Redesigning a nanobody against a SnoaL-like protein

The target was a SnoaL-like domain-containing protein from Hyphomicrobiales: MPAQVSEAEKARIERAIQAAVSGSWKEFAELTDEPFPNDASMREQFGDTSSRLQQADGNWEMTSGLGIVPDGSARLITVLIKAPPTVDIVLTLHSTSDRDDSTISIWTFFQQVNWGD

The starting nanobody, numbered sequentially along its chain, was: EVQLLESGGGEVQPGGSLRLSCAASGFISFTDYLSWYRQAPGKQREWVSTIFGGVHTFYAESVKGRFTISRDNAKNTLYLQMSSLRAEDTAVYYCAKSGSGDIDFDNEDDVEYWGQGTLVTVKP

Structure prediction before any mutation:
Amino acid sequence: MPAQVSEAEKARIERAIQAAVSGSWKEFAELTDEPFPNDASMREQFGDTSSRLQQADGNWEMTSGLGIVPDGSARLITVLIKAPPTVDIVLTLHSTSDRDDSTISIWTFFQQVNWGD
Amino acid sequence: EVQLLESGGGEVQPGGSLRLSCAASGFISFTDYLSWYRQAPGKQREWVSTIFGGVHTFYAESVKGRFTISRDNAKNTLYLQMSSLRAEDTAVYYCAKSGSGDIDFDNEDDVEYWGQGTLVTVKP
Repeated sequence: MPAQVSEAEKARIERAIQAAVSGSWKEFAELTDEPFPNDASMREQFGDTSSRLQQADGNWEMTSGLGIVPDGSARLITVLIKAPPTVDIVLTLHSTSDRDDSTISIWTFFQQVNWGD
Repeated sequence: EVQLLESGGGEVQPGGSLRLSCAASGFISFTDYLSWYRQAPGKQREWVSTIFGGVHTFYAESVKGRFTISRDNAKNTLYLQMSSLRAEDTAVYYCAKSGSGDIDFDNEDDVEYWGQGTLVTVKP
């Protein structure tokens, strides 16, 4: 059977999005189990993205993908949020297991960018 | 369409070093995974290393501490710095791109685009 996002991972995604909808950086920052590498950069990403979600007023669609490192040591969860009028938002989580005691960290929360130019 | 072109393979003595390069063309999303795979003679192609977001790196246990994956965004180029090479590292090395969907890195069918490969030979 293909691997699935765990209930703990789903709950963390939901809480992160709720924090963004409410505009609460404090709540968002408490949802990462490991510190952000650059706190100021993440806060800026959060502010911009939170504003776009608030403007969408609940009118968005989400899809997720799960990347599995072969020895099971890392689970990479990418959530794409399509918020009108034209914004794709990327939430990326790193998770250490599919169990309730997983260490779950927020790696990205920003509008889609094109790299390679 | 993405095209991937590897270079930098060659012959090396045990304990030696090589740096592989993979020039990418086309659009690569920030959510794409860039990876190296390898195929030794008579064996299945196996995952070696992945980089996500330019900075998050993952390695097969057999290469941890010896290989380093990196990306130069300005040049749209993926690298694999290999050191402390062993005879077991002899293989054709492939650059690969996978999308943001459900990906099992052990499952090569989840790879979207492959390079043509570059041969690394570590002499016995």

Every structure and every effect on binding described here was computed, and none was measured.

The first design bore Phe52Tyr and Ile103Tyr, and it was predicted to bind more strongly than the starting nanobody. Phe52 had rested against target Thr92. Tyrosine kept that contact, reached target Leu76 and hydrogen-bonded to Thr78 and Thr92, while position 103 kept its backbone bonds to target Leu66 and Ile68. A hydroxyl plausibly suited those threonines, though neither swap was tested alone. Both were carried into the parent sequence, the best design so far, on which the next swaps were made.

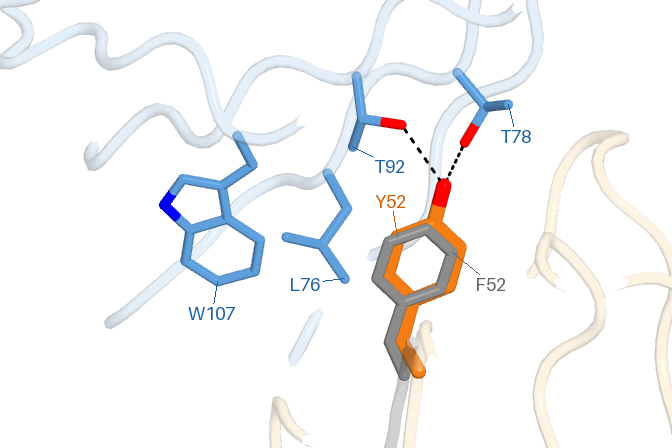
Phe52Tyr, with the old side chain gray, the new one orange, and target Leu76, Thr78, Thr92 and Trp107 blue. Dashes in these pictures mark polar contacts in a single prediction; the text counts only contacts that most of the models share.

Tyr33Thr with Phe105Val yielded a binder expected to grip far less firmly than the parent sequence. Tyr33 had lain against target Leu76, and Phe105 against Ile68, Val69 and Pro70. The design could not be placed reliably, so lost hydrophobic cover was only a guess at the cause.

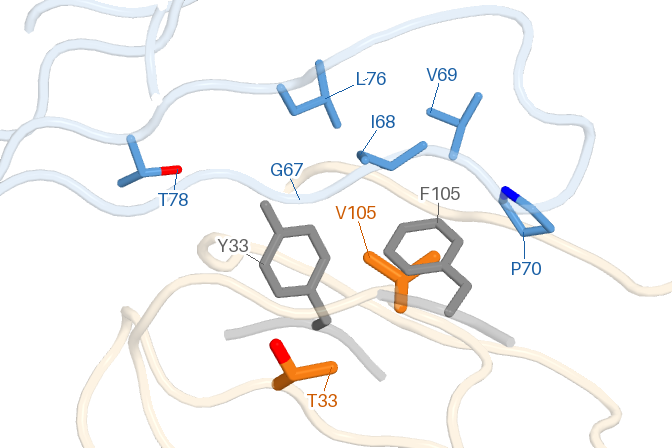
Phe105Val and Tyr33Thr, with target Ile68, Val69, Pro70 and Leu76.

Phe27Tyr and Gly54Phe were assessed next, and in the prediction they fell far short of the parent sequence. Phe27 had touched target Asn114, while Gly54 had no lasting partner. Perhaps a ring did not fit in the glycine's place, but no trustworthy complex emerged to show it.

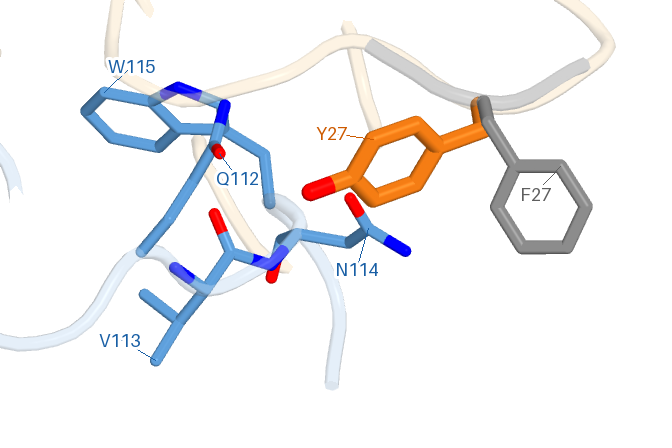
Phe27Tyr, laid onto the earlier design's pose, with target Gln112 through Trp115.

Bearing Ile28Thr and Asp102Pro, the binder was predicted to bind much less strongly. Ile28 had shared a backbone hydrogen bond with target Trp115, and Asp102 had bonded to the backbone of target Leu66. Proline restricts a loop and lacks an amide hydrogen, which may have mattered, although the new placement was too uncertain to interpret.

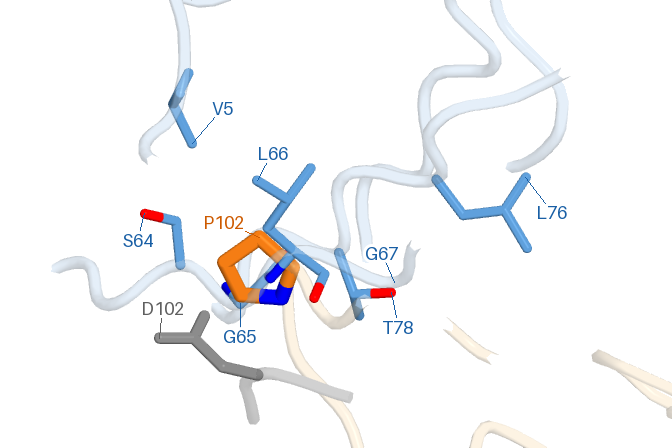
Asp102Pro, laid onto the earlier design's pose, with target Ser64 through Gly67.

Phe30Tyr with Phe105Leu gave a looser modelled grip than the parent sequence. Tyr30 added target Thr108 to its neighbours but lost the backbone bond to Val113. Leu105 still met target Val69 and Pro70 and reached Leu76, yet let go of Ile68, backbone bond included. The new packing apparently did not repay the lost bonds.

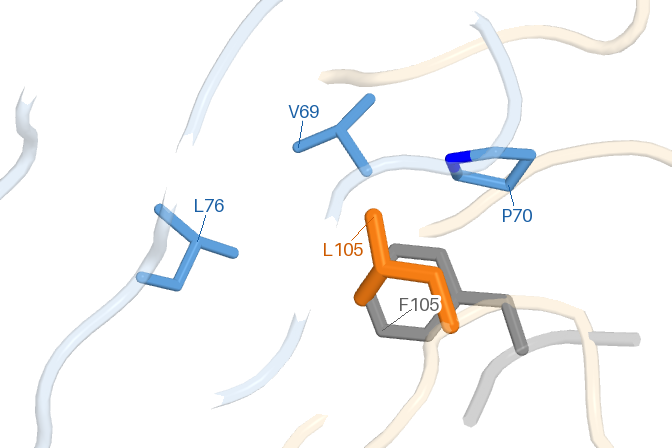
Phe105Leu, with the old binder laid onto the new pose, beside target Val69, Pro70 and Leu76.

Then came Phe30Tyr, Tyr52Phe and Gly101Tyr, and this design was computed to underperform the parent sequence badly. Tyr101 spread over target Thr63, Ser64, Gly65 and Leu80. However, position 52 lost its hydrogen bonds, position 30 left target Trp115, and the binder's CDR3 loop lost its backbone pairing with target Leu66 and Ile68. The added bulk may have pried that loop away.

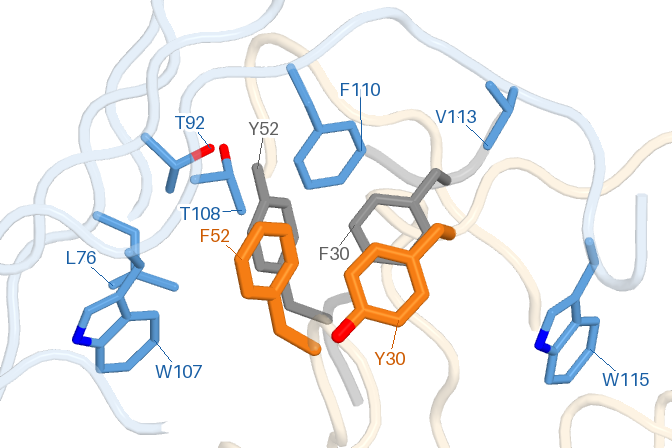
Tyr52Phe and Phe30Tyr, with target Thr92, Trp107, Phe110 and Trp115.

With His56Tyr and Ser100Phe, the binder was predicted to bind more strongly. Tyr56 stayed against target Trp107 and added a hydrogen bond to its backbone. Ser100 had reached only target Thr78, whereas phenylalanine also covered Thr63, Ser64 and Leu80, suggesting that a broad ring suited this face of the target's strands. Either swap could have driven the gain, and both joined the parent sequence.

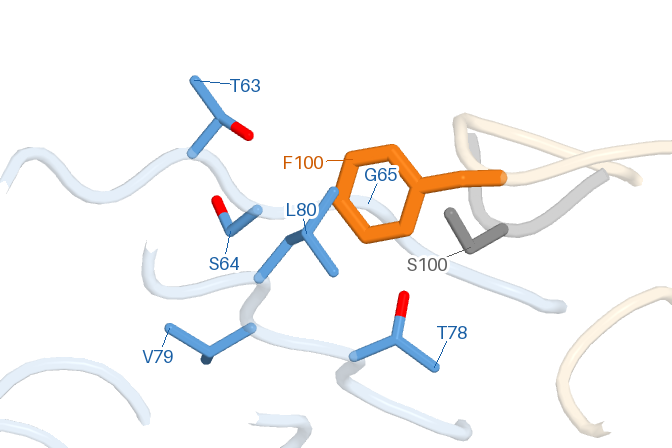
Ser100Phe, with target Thr63, Ser64, Thr78 and Leu80.

Phe100Gln and Asp106Trp produced a binder expected to hold far less firmly than this new parent sequence. Trp106 extended from target Pro70 back to Gly67, but Gln100 retained only target Leu80, and binder residues 102 and 103 lost their bonds to target Leu66. Extra contact at one end of the loop seemingly could not offset losses at the other.

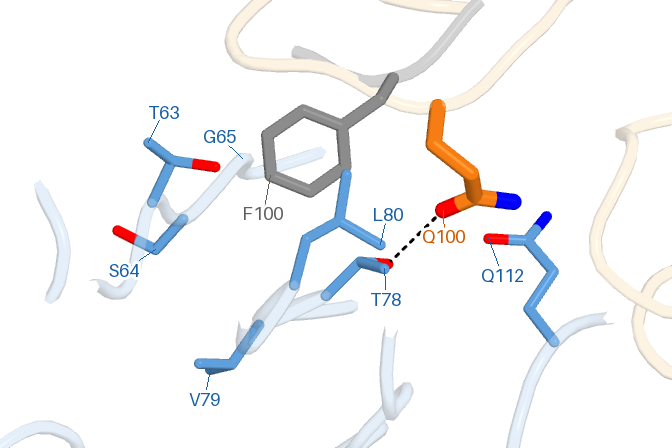
Phe100Gln, with target Thr63, Ser64, Thr78 and Leu80.

When Phe100Tyr and Asp104Tyr were assessed, predicted binding trailed the parent sequence. Tyr100 kept most of the old ring's neighbours and hydrogen-bonded to target Thr63. Tyr104 engaged target Ala3 and Ile68, where aspartate had only grazed the latter. These contacts did not explain the decline.

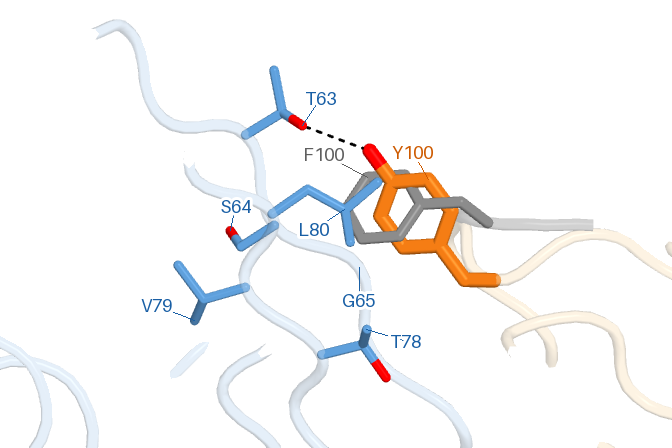
Phe100Tyr, with target Thr63, Gly65, Thr78 and Leu80.

Carrying Phe30Tyr and Tyr52Phe, the binder was modelled as binding less strongly. Tyr30 traded target Trp115 for Thr108, and Phe52 lost both the contact with target Thr78 and the hydrogen bond to Thr92. The bond from Tyr56 to target Trp107 also vanished. This fitted a hydroxyl being useful at 52 and unhelpful at 30, without separating the two effects.

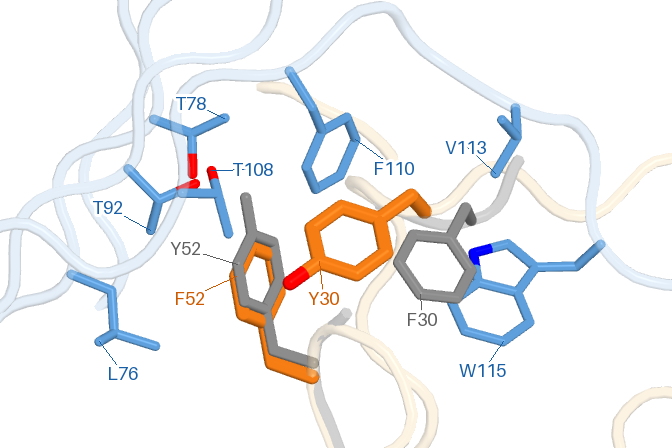
Phe30Tyr and Tyr52Phe, with target Thr78, Thr92, Thr108 and Trp115.

Phe30Tyr, Tyr56His and Phe105Leu together yielded a far weaker predicted grip. Tyr30 again left target Trp115, and His56 touched target Trp107 without bonding to its backbone. Leu105 kept the backbone bond to target Ile68 this time but lost Pro70. Several modest losses may have added up.

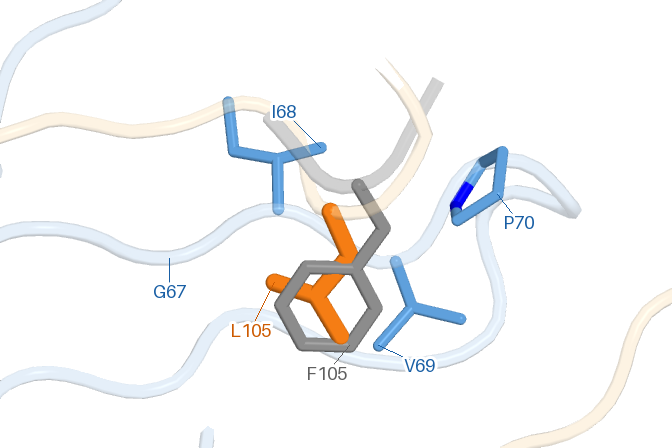
Phe105Leu, with target Gly67 through Pro70.

Next were Tyr56Lys and Tyr103Asn, and the design was computed to perform far below the parent sequence. Lys56 lay along target Trp107 but lacked tyrosine's hydrogen bond, while Asn103 preserved the pairing with target Leu66 and Ile68. The contacts pointed toward position 56, although asparagine might also have made the extended loop less favorable.

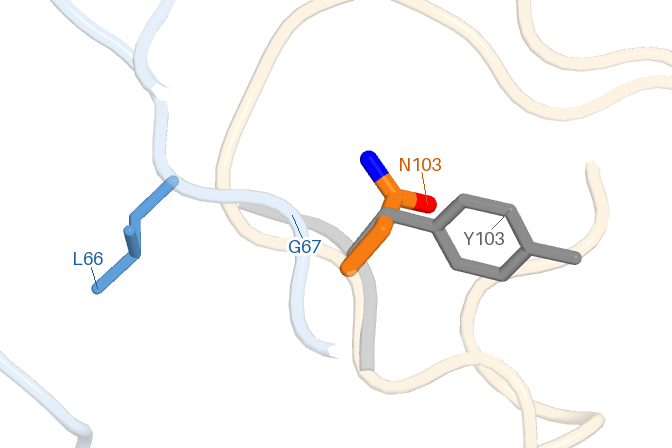
Tyr103Asn, with target Leu66 and Gly67.

Bearing Ile28Leu, Phe30Ser and Phe100Val, the binder was expected to bind much less strongly. Leu28 and Ser30 gained backbone bonds to target Trp115 and Val113, respectively. Yet Ser30 no longer reached target Phe110, and Val100 touched only target Leu80. Hydrogen bonds were apparently a poor exchange for the surface that the rings had covered.

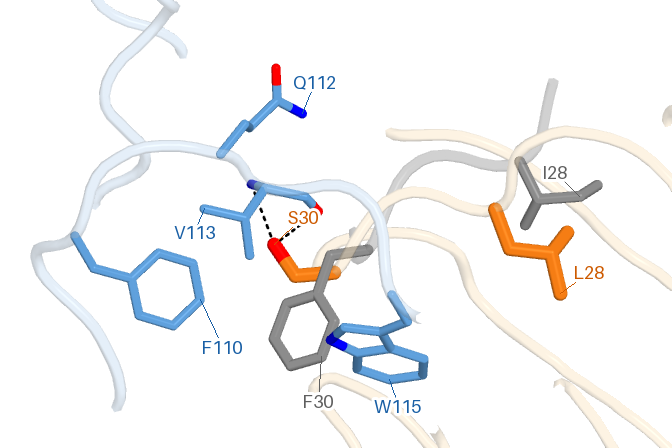
Phe30Ser and Ile28Leu, with target Phe110, Val113 and Trp115.

Ile28Val with Gly101Phe gave a binder predicted to grip far less firmly. Ile28 had only brushed target Trp115, as Gly101 had Gly65 and Leu66. No dependable arrangement was found, but this result and the earlier tyrosine at 101 hinted that the loop needed glycine's small size or flexibility.

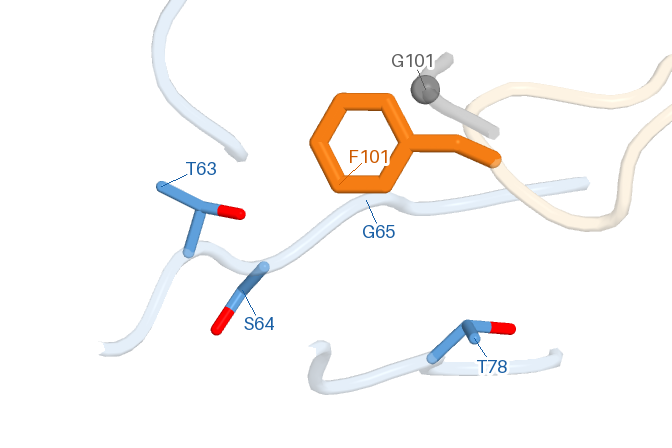
Gly101Phe, with target Thr63, Ser64, Gly65 and Thr78.

Phe58Trp and Gly101Asp were assessed, and modelled binding fell below that of the parent sequence. Although larger, Trp58 lost target Ala74 and Leu76, keeping Val69 and Trp107. Asp101 found no stable partner, and Tyr56 lost its bond to target Trp107. The bigger ring may have fitted this hydrophobic patch less neatly.

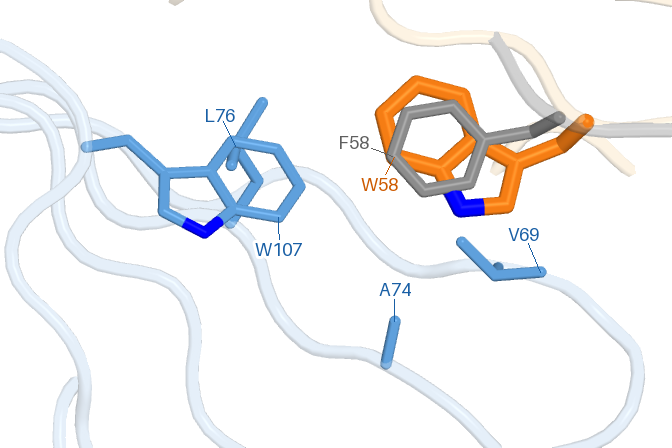
Phe58Trp, with target Val69, Ala74, Leu76 and Trp107.

With Ile28Tyr, Ser29Ala and Tyr103Ile, the binder was predicted to bind more strongly. Tyr28 settled against target Trp115 and paired with its backbone, while the binder's Phe27 shifted from target Asn114 to Gly116 and Asp117. Ala29 gave up a hydrogen bond to target Gln112, and the restored Ile103 kept its backbone pairing. A better fit along the target's C-terminal end was a plausible reason, though no swap was isolated. All three entered the parent sequence.

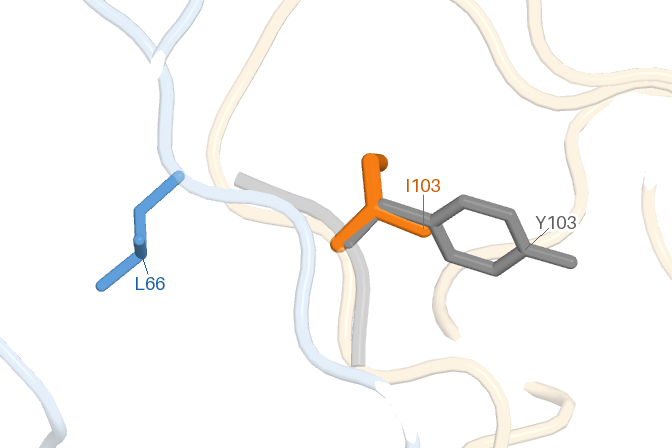
Tyr103Ile, with target Leu66.

Phe27Leu and Phe100Met yielded a less firm computed grip than the updated parent sequence. Leu27 merely skimmed target Gly116 and Asp117, Met100 kept most of its patch but lost target Gly65, and the binder's Phe30 no longer leaned on target Val113. Flat rings probably covered these surfaces better than aliphatic chains.

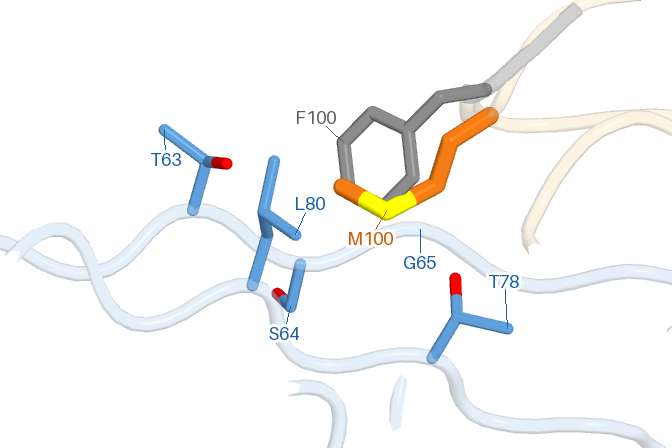
Phe100Met, with target Thr63, Gly65, Thr78 and Leu80.

Tyr56Val and Asp106Ile were then assessed, and the design was predicted to underperform the parent sequence by a wide margin. Val56 touched target Leu76 and Trp107 but lost the hydrogen bond, while Ile106 met target Pro70 just as aspartate had. Farther away, Phe27 left target Gly116 and Asp117, and Tyr28 lost its backbone bond to target Trp115, suggesting that the disturbance had spread.

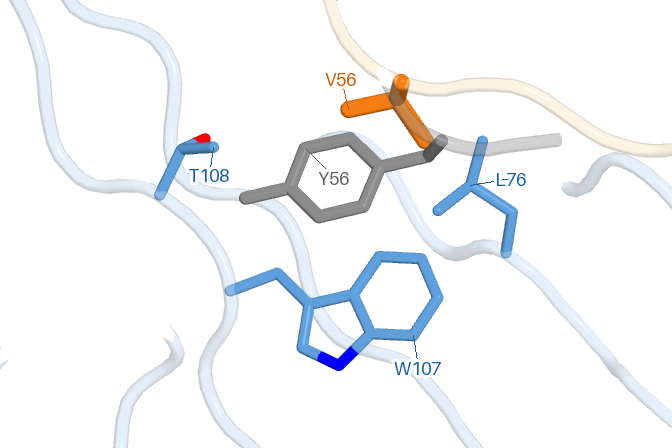
Tyr56Val, with target Leu76, Trp107 and Thr108.

The best design overall therefore carried Ile28Tyr, Ser29Ala, Phe52Tyr, His56Tyr and Ser100Phe. It had a confidently modelled interface and was predicted to bind far better than the starting nanobody. Its sequence was: EVQLLESGGGEVQPGGSLRLSCAASGFYAFTDYLSWYRQAPGKQREWVSTIYGGVYTFYAESVKGRFTISRDNAKNTLYLQMSSLRAEDTAVYYCAKSGFGDIDFDNEDDVEYWGQGTLVTVKP

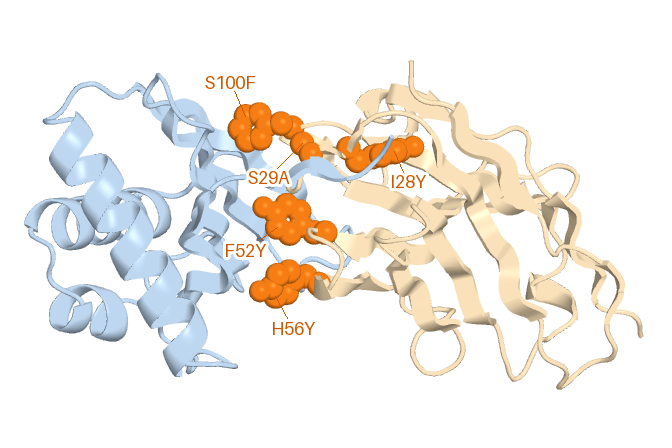
The whole final complex, with the target pale blue, the binder pale orange, and side chains that differ from the start as orange spheres.

So what did this target want from a binder? The predictions favored aromatic side chains across its strands, with backbone pairing on either side. In CDR1, that meant Phe27 by target Gly116 and Asp117, Tyr28 along target Trp115, and Phe30 against target Phe110, Val113 and Trp115. In CDR2, it meant tyrosines at 52 and 56, able both to pack and to hydrogen-bond at target Thr92 and Trp107, with Phe58 on the neighbouring hydrophobic patch. In CDR3, it meant Phe100 over target Thr63, Thr78 and Leu80, glycine at 101, a backbone paired with target Leu66 and Ile68, and Phe105 against target Val69 and Pro70. Position 103 worked through its backbone and accommodated isoleucine or tyrosine.

The predictions disfavored designs that replaced those rings with smaller or nonaromatic side chains, added a hydroxyl at 30 or 100, enlarged 58, replaced Gly101 or put proline at 102. Because swaps always came in groups, each of these preferences remained an inference, but new contacts never rescued a design that had loosened the backbone pairing of CDR3.